Biochemist: The target is a predicted HD-superfamily metal-dependent phosphohydrolase from Sphingobacteriaceae: MKHAFLFLLVMATTLANAVADDGARLKATYLEILKPYGADEALLDRCWEEVVEAYTGPRRHYHNLEHLANFERHLHSCKDSLEDFETAYLAMIYHDVVYFTTDGTNEDQSAAFADRHLALLGYPADKVARCHALIMATKTHAGSTDSDTNYFVDADMAILGADPAAYQRYVANIRQEYGASPQFDRGRQRVLQHFLDMDRLFKTDLFFDRFEKQARKNIAAELRSLQAN

The starting binder is a nanobody, numbered sequentially along its chain: EVQLVESGGGLVQPGGSLTLSCAASGSTIDKYPMAWYRQAPGKKRELVAGIFRLGAAAYMDSVKGRFTISRDNAKNSVYLQMNSLRAEDTAVYYCAAIEGFRADGDADYWGQGTLVTVSS

The two are predicted to dock like this:
Amino acid sequence: MKHAFLFLLVMATTLANAVADDGARLKATYLEILKPYGADEALLDRCWEEVVEAYTGPRRHYHNLEHLANFERHLHSCKDSLEDFETAYLAMIYHDVVYFTTDGTNEDQSAAFADRHLALLGYPADKVARCHALIMATKTHAGSTDSDTNYFVDADMAILGADPAAYQRYVANIRQEYGASPQFDRGRQRVLQHFLDMDRLFKTDLFFDRFEKQARKNIAAELRSLQAN
Amino acid sequence: EVQLVESGGGLVQPGGSLTLSCAASGSTIDKYPMAWYRQAPGKKRELVAGIFRLGAAAYMDSVKGRFTISRDNAKNSVYLQMNSLRAEDTAVYYCAAIEGFRADGDADYWGQGTLVTVSS
């Protein structure tokens, strides 16, 4: 009785600390990138609050702060290959800030959201435009002649090549966001088949070598499961 | 808390323009994300455009590029500039205020609506 209660209390405290650590780390890096461009701290804090509110909404089962923290780790893993890490980091922060499960313009509008915030914060206009383009690239995850774009979209897609347990959690969370339905299942099947039809999912050698094989296994297994229904 | 009153609706020909206004009272709109919704006959109410506290805007696909949402906190007002109007834009338009930021949430405070009719 006492050991079970103490165990549950320790588990709850540990989980809360992990979530707070992710949010705090993301904020600290966001501020570190943007403070040199001259915006006051109150404006930086207000912009960050809007970002956090977006990613902690009640329907954000996958597109949340944990997704950003995972994406952040993948951007760090390729940091030496990125020409503009600061802009890739900011693009990661903003890329899903607007998310409607019924619209096809989430990326367009997330990019516009980033444009507004970054302009207010004094981020250079050419880097704002580069952030916009990185966010837009997550719409199709197509290959690009721009190296940073290829690393960025690969980092966003790295979850597809996760170990099977992590992939299954991702699948469950996505279904929960969309509200499991026949319409969602049909759309998911089309997306998964499209991925399997590509010659390669990951555009960069770094991400291809790490994730391509497992991603194809994960996707094929999910597609078979959806088709058995 | 916040009271919202829309104006500017009316009859307009296809391709025409209208500006909708939303005057707020009882509270200042600088506390709220603001939005325009519309409801066509026999349809459910749908989000048309939203504007966040710091001025970032979002639009439904069918109005993007034709409609512009703006806010004037000094006048405690929100506007919807509607250009290149089409018959399918015919609806009652509602101004709304959202308590807290919710990109995909419903609104908490509503106006009574203003009718826009696009007809030749």

Structural biologist: All the structures and binding outcomes we discuss are computed predictions, not experimental measurements.

Biochemist: Does valine in place of the binder's Ala58, in CDR2, leave binding intact?

Structural biologist: Yes, and it is predicted to improve it. Alanine rests against the target's Gln109, whereas valine meets the target's Val98 and Phe100, so the larger side chain probably finds a better hydrophobic match. The binder also shifts its pose, and its Asp61 gains contact with the target's Asp103 and a hydrogen bond to the backbone of the target's Gly104. This variant becomes the template, the design on which further mutations are made.

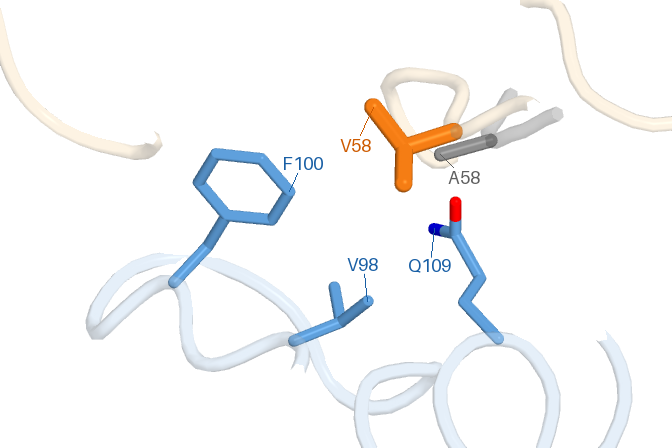
Valine (orange) in place of the binder's Ala58 (gray), with the target's Val98, Phe100 and Gln109 in blue. Each close-up shows one of several predicted models, with close polar atoms joined by dashes; some don't hold up in repeat predictions, and the text doesn't count them.

Biochemist: Take glutamate in place of Arg53, leucine in place of Gly55 and tryptophan in place of Tyr59 in CDR2, plus tyrosine in place of Phe101 in CDR3. Which binds more strongly, variant or template?

Structural biologist: The template, by a wide predicted margin, so it stays. The variant cannot be placed reliably on the target. In the template, binder Arg53 forms salt bridges with the target's Glu50 and Glu53, and binder Phe101 lies against the target's Glu53 and Ala54. A glutamate facing that acidic patch would plausibly be repelled, but the other mutations may share the blame.

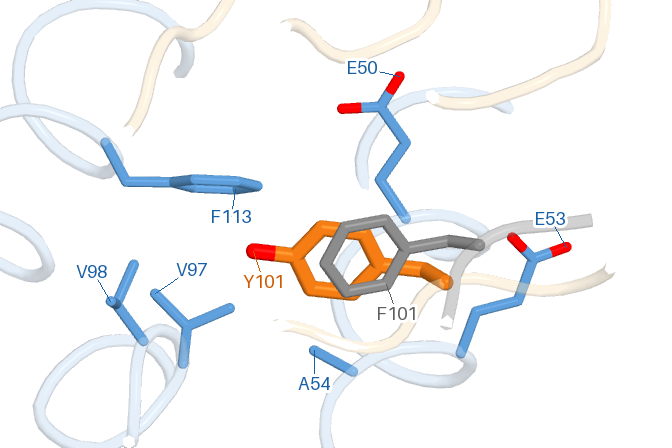
Tyrosine in place of the binder's Phe101, with target residues including Glu50, Glu53, Ala54 and Phe113.

Biochemist: Does leucine in place of Ala103, in CDR3, tend to improve or spoil binding?

Structural biologist: It tends to improve predicted binding, and Leu103 joins the template. Alanine only grazes the target's Phe100, and leucine has no consistent target contact in this variant, so the contacts do not explain the gain.

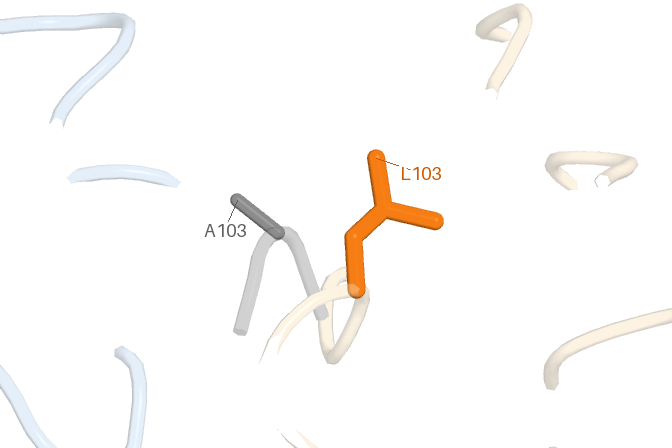
Leucine in place of the binder's Ala103, with no target residue near enough to show.

Biochemist: How would tyrosine in place of Phe52, in CDR2, change engagement with the target?

Structural biologist: It leaves predicted engagement about the same. Both rings sit against the target's Phe113, and tyrosine also reaches the target's Glu50. Elsewhere, binder Met60 picks up the target's Phe100, while binder Arg53 comes near another positive charge, the target's Arg46. These changes may offset each other. The template keeps Phe52.

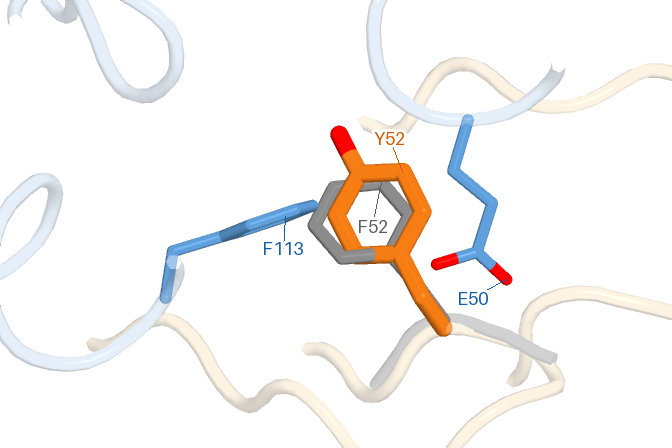
Tyrosine in place of the binder's Phe52, with the target's Glu50 and Phe113.

Biochemist: Would methionine in place of the binder's Phe101 be a gain or a loss?

Structural biologist: Neither, by prediction. The ring contacts the target's Glu53 and Ala54, while methionine contacts Glu50 and Glu53 on the same helix. A flexible hydrophobic chain apparently can stand in for the ring here. The template is unchanged.

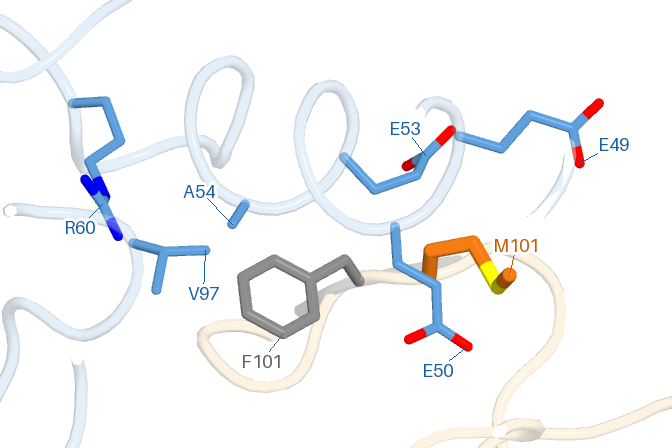
Methionine in place of the binder's Phe101, with target residues including Glu50, Glu53 and Ala54.

Biochemist: Does valine in place of Leu54, in CDR2, push affinity up or down?

Structural biologist: Predicted affinity goes down. Leucine nestles among the target's Leu43, Arg46, Cys47 and Glu50. Valine preserves the backbone hydrogen bonds to the target's Glu50 and Arg116, but its packing is confined to the target's Arg46 and His117. The shorter branch probably fills this space between helices less well, and the template keeps Leu54.

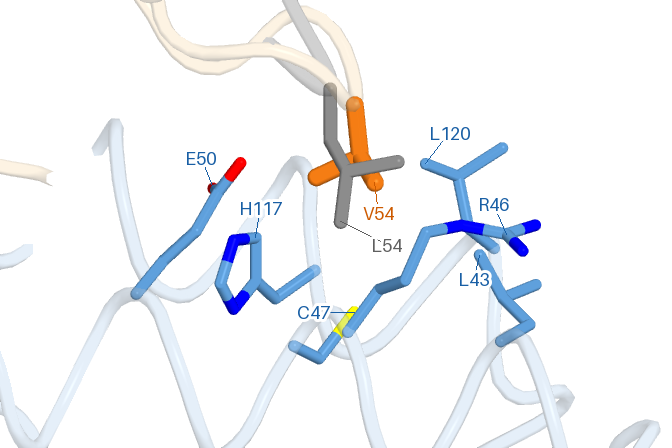
Valine in place of the binder's Leu54, with target residues including Leu43, Arg46, Cys47, Glu50 and His117.

Biochemist: Does leucine in place of Gly105, in CDR3, leave binding intact?

Structural biologist: Yes, and modelled binding improves. Glycine has no lasting contact, whereas leucine reaches Phe100 in a target loop. The binder's Phe52, Met60 and Phe101 also gain contacts with the target's Val98, Phe100 and Val97, respectively. Covering more of this hydrophobic stretch is a likely reason for the gain. Leu105 is carried forward.

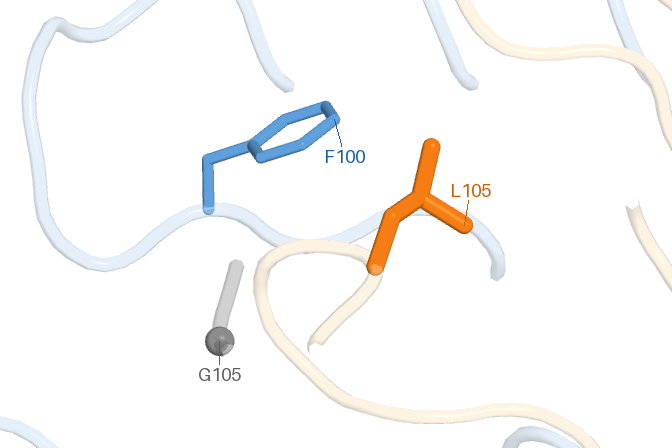
Leucine in place of the binder's Gly105, with the target's Phe100 and the old binder overlaid on the new pose.

Biochemist: Rank lysine in place of Glu99, also in CDR3, against the template. Which binds more strongly?

Structural biologist: The template is predicted to be stronger, so Glu99 stays. Neither side chain holds a contact with the target. In the variant, binder Asp61 comes close to the target's Asp103, which could be repulsive, but nothing at the mutated position explains the loss.

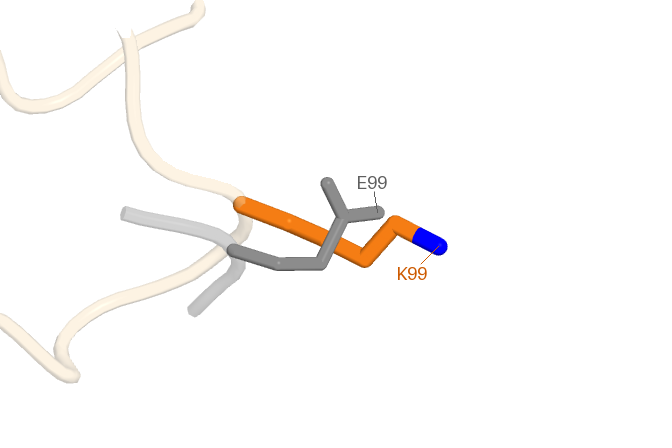
Lysine in place of the binder's Glu99, with no target residue near enough to show.

Biochemist: Does alanine in place of the binder's Leu105 tend to improve or spoil binding?

Structural biologist: It spoils predicted binding badly. Alanine loses the contact with the target's Phe100. Binder Phe101 also lets go of the target's Val97, and binder Leu103 loses the contacts it makes in this template with the target's Arg59 and Arg60. With both glycine and alanine trailing leucine, hydrophobic bulk here seems to help seat CDR3. The template retains Leu105.

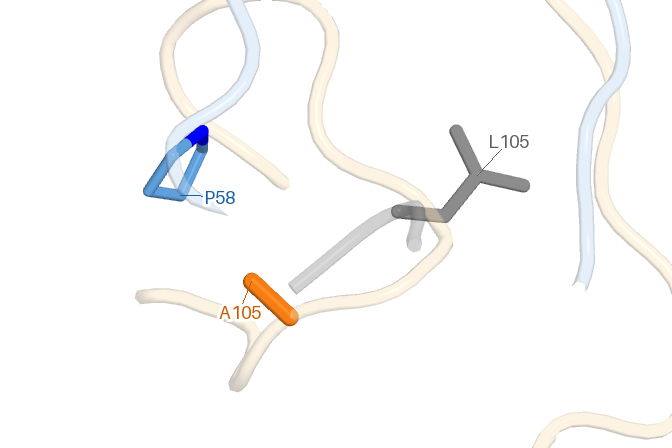
Alanine in place of the binder's Leu105, with the target's Pro58 and the old binder overlaid on the new pose.

Biochemist: How would engagement change if the binder had tyrosine in place of Val58, asparagine in place of Tyr59, tryptophan in place of Phe101 and glutamine in place of Asp104?

Structural biologist: Computed engagement weakens greatly, and the template stands. Binder Asp104 forms a salt bridge with the target's Arg59, hydrogen bonds with its Tyr99 and Thr101, and lies against its Phe100. Neutral glutamine merely brushes Arg59, which also loses its salt bridge to binder Asp106. Tryptophan retains only the target's Glu53 from the broad patch under Phe101. Binder Tyr58 trades the target's Val98 for Phe100, while binder Asn59 keeps the backbone hydrogen bond to the target's Gln109. Losing the polar network looks costly, though this variant cannot isolate its effect.

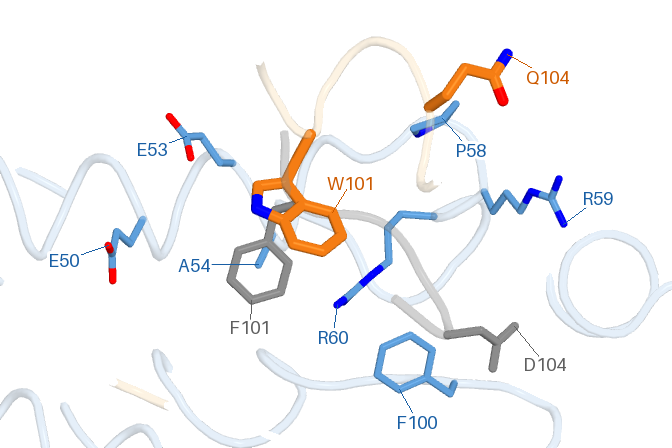
Tryptophan in place of the binder's Phe101 and glutamine in place of its Asp104, with target residues including Glu53, Arg59 and Phe100.

Biochemist: Would tryptophan in place of the binder's Phe101, on its own, be a gain or a loss?

Structural biologist: A predicted loss, so it is not kept. In this template, phenylalanine touches the target's Glu50, Glu53, Ala54, Val97 and Phe113, of which tryptophan keeps just Glu53 and Ala54. The binder's Phe52 and Leu103 lose contacts too. Since methionine is tolerated here, the double ring is probably too bulky. The drop is smaller than in the previous variant, suggesting that the accompanying mutations there add harm.

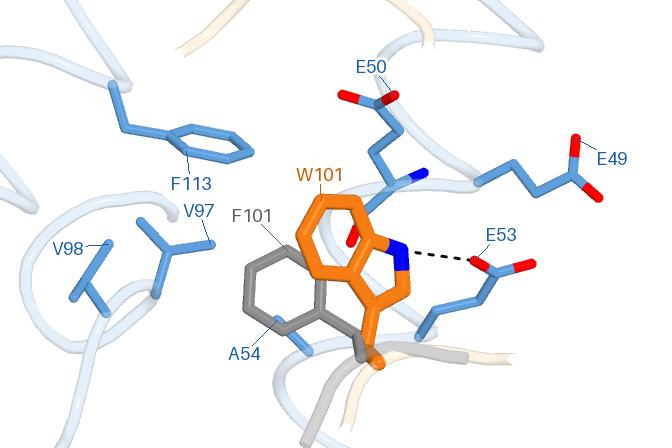
Tryptophan in place of the binder's Phe101, with target residues including Glu50, Glu53, Ala54, Val97 and Phe113.

Biochemist: Consider serine in place of Thr28 in CDR1, threonine in place of Ala57 in CDR2, and methionine in place of Phe101 with histidine in place of Arg102 in CDR3. Does affinity go up or down?

Structural biologist: Up, by prediction, and all four enter the template. Histidine settles against the target's Pro58, which arginine only skims. Methionine covers the target's Glu50, Glu53, Ala54 and Phe113, while binder Ser28 and Thr57 make no stable target contact. Binder Arg53 gains a salt bridge to the target's Glu50, binder Leu54 a backbone hydrogen bond to it, and binder Val58 a contact with the target's Phe100, although binder Phe52 and Leu103 shed some packing. No single mutation can take the credit, and methionine alone makes little difference on an earlier template.

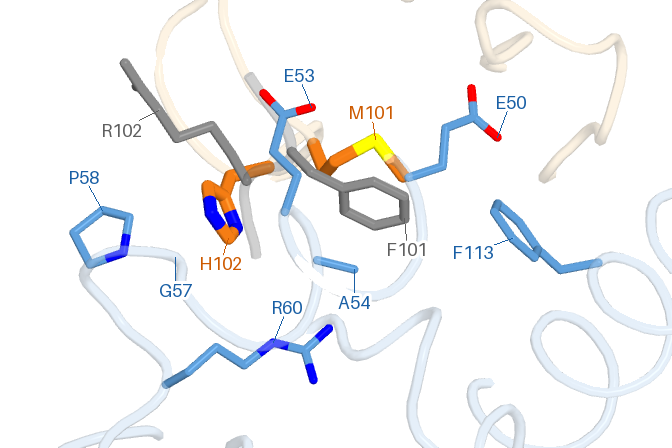
Methionine in place of the binder's Phe101 and histidine in place of its Arg102, with target residues including Glu50, Glu53, Pro58 and Phe113.

Biochemist: Is binding left intact when the binder has proline in place of Phe52, isoleucine in place of Leu54, valine in place of Tyr59 and alanine in place of Gly100?

Structural biologist: No, predicted binding is severely impaired, and no dependable bound arrangement emerges. In the template, which stays, binder Phe52 meets the target's Phe113, and binder Leu54 fits against the target's Arg46, Cys47, Glu50 and His117. Proline removes the aromatic ring and may distort CDR2, while isoleucine branches closer to the backbone than leucine. Either could matter, but their effects cannot be separated from the other mutations.

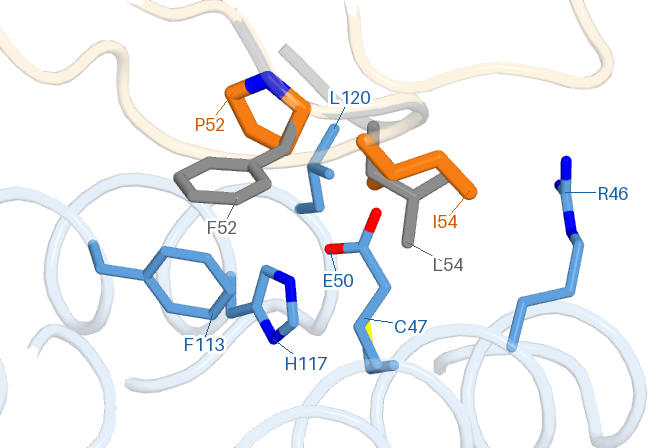
Isoleucine in place of the binder's Leu54 and proline in place of its Phe52, overlaid on the template's pose, with target residues including Cys47, Glu50, Phe113 and His117.

Biochemist: Within CDR2, take glutamine in place of Arg53, aspartate in place of Gly55, serine in place of Val58 and asparagine in place of Tyr59. Which binds more strongly, variant or template?

Structural biologist: The template is predicted to be far stronger, and it is retained. Glutamine loses arginine's salt bridges to the target's Glu50 and Glu53. Serine hydrogen bonds to the target's Gln109 but abandons its Val98 and Phe100, and asparagine loses the backbone hydrogen bond to Gln109. Aspartate, like glycine, scarcely reaches the target's Arg116. The lost charge pairing and hydrophobic packing may both contribute.

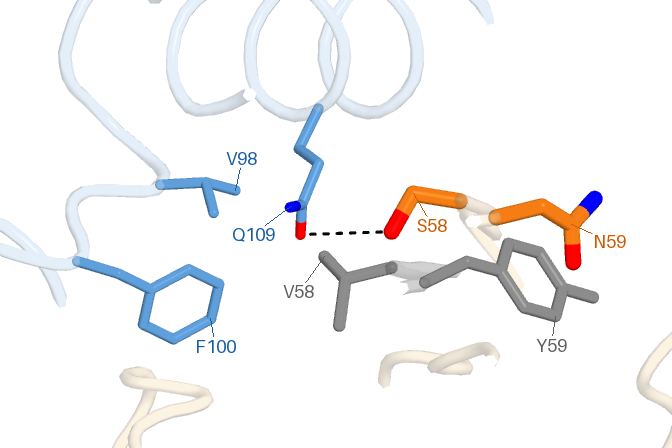
Serine in place of the binder's Val58 and asparagine in place of its Tyr59, with the target's Val98, Phe100 and Gln109.

Biochemist: Which design is best overall?

Structural biologist: The current template, which has acquired Ser28, Thr57, Val58, Met101, His102, Leu103 and Leu105. It is predicted to bind far better than the starting nanobody, with a confidently modelled interface. Its sequence is: EVQLVESGGGLVQPGGSLTLSCAASGSSIDKYPMAWYRQAPGKKRELVAGIFRLGATVYMDSVKGRFTISRDNAKNSVYLQMNSLRAEDTAVYYCAAIEGMHLDLDADYWGQGTLVTVSS

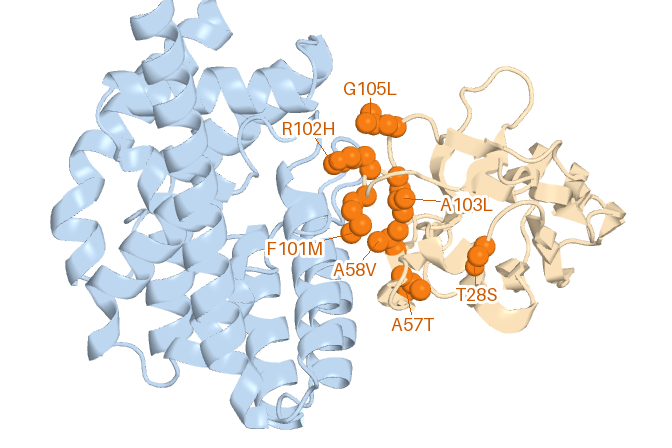
The final complex, with the target in pale blue, the binder in pale orange and the side chains that differ from the start as orange spheres.

Biochemist: What does this target want from a binder?

Structural biologist: The predictions favor hydrophobic coverage of the target loop around Val98 and Phe100. Binder Val58, Leu103 and Leu105 each help as single mutations. In the final model, the binder's Val58, Leu103 and Asp104 join framework Leu47 and Met60 around the target's Phe100, while binder His102 and Leu105 lie against the target's Pro58 and Arg59.

Along the target's helices, they favor a binder with an aromatic ring at 52, leucine at 54, and phenylalanine or methionine at 101. Keeping binder Arg53 opposite the target's Glu50 and Glu53 also looks sensible, as does keeping binder Asp104, though that evidence comes only from combined mutations. In the binder, the predictions argue against shortening Leu54 to valine, shrinking Leu105, enlarging position 101 to tryptophan or putting lysine in place of Glu99.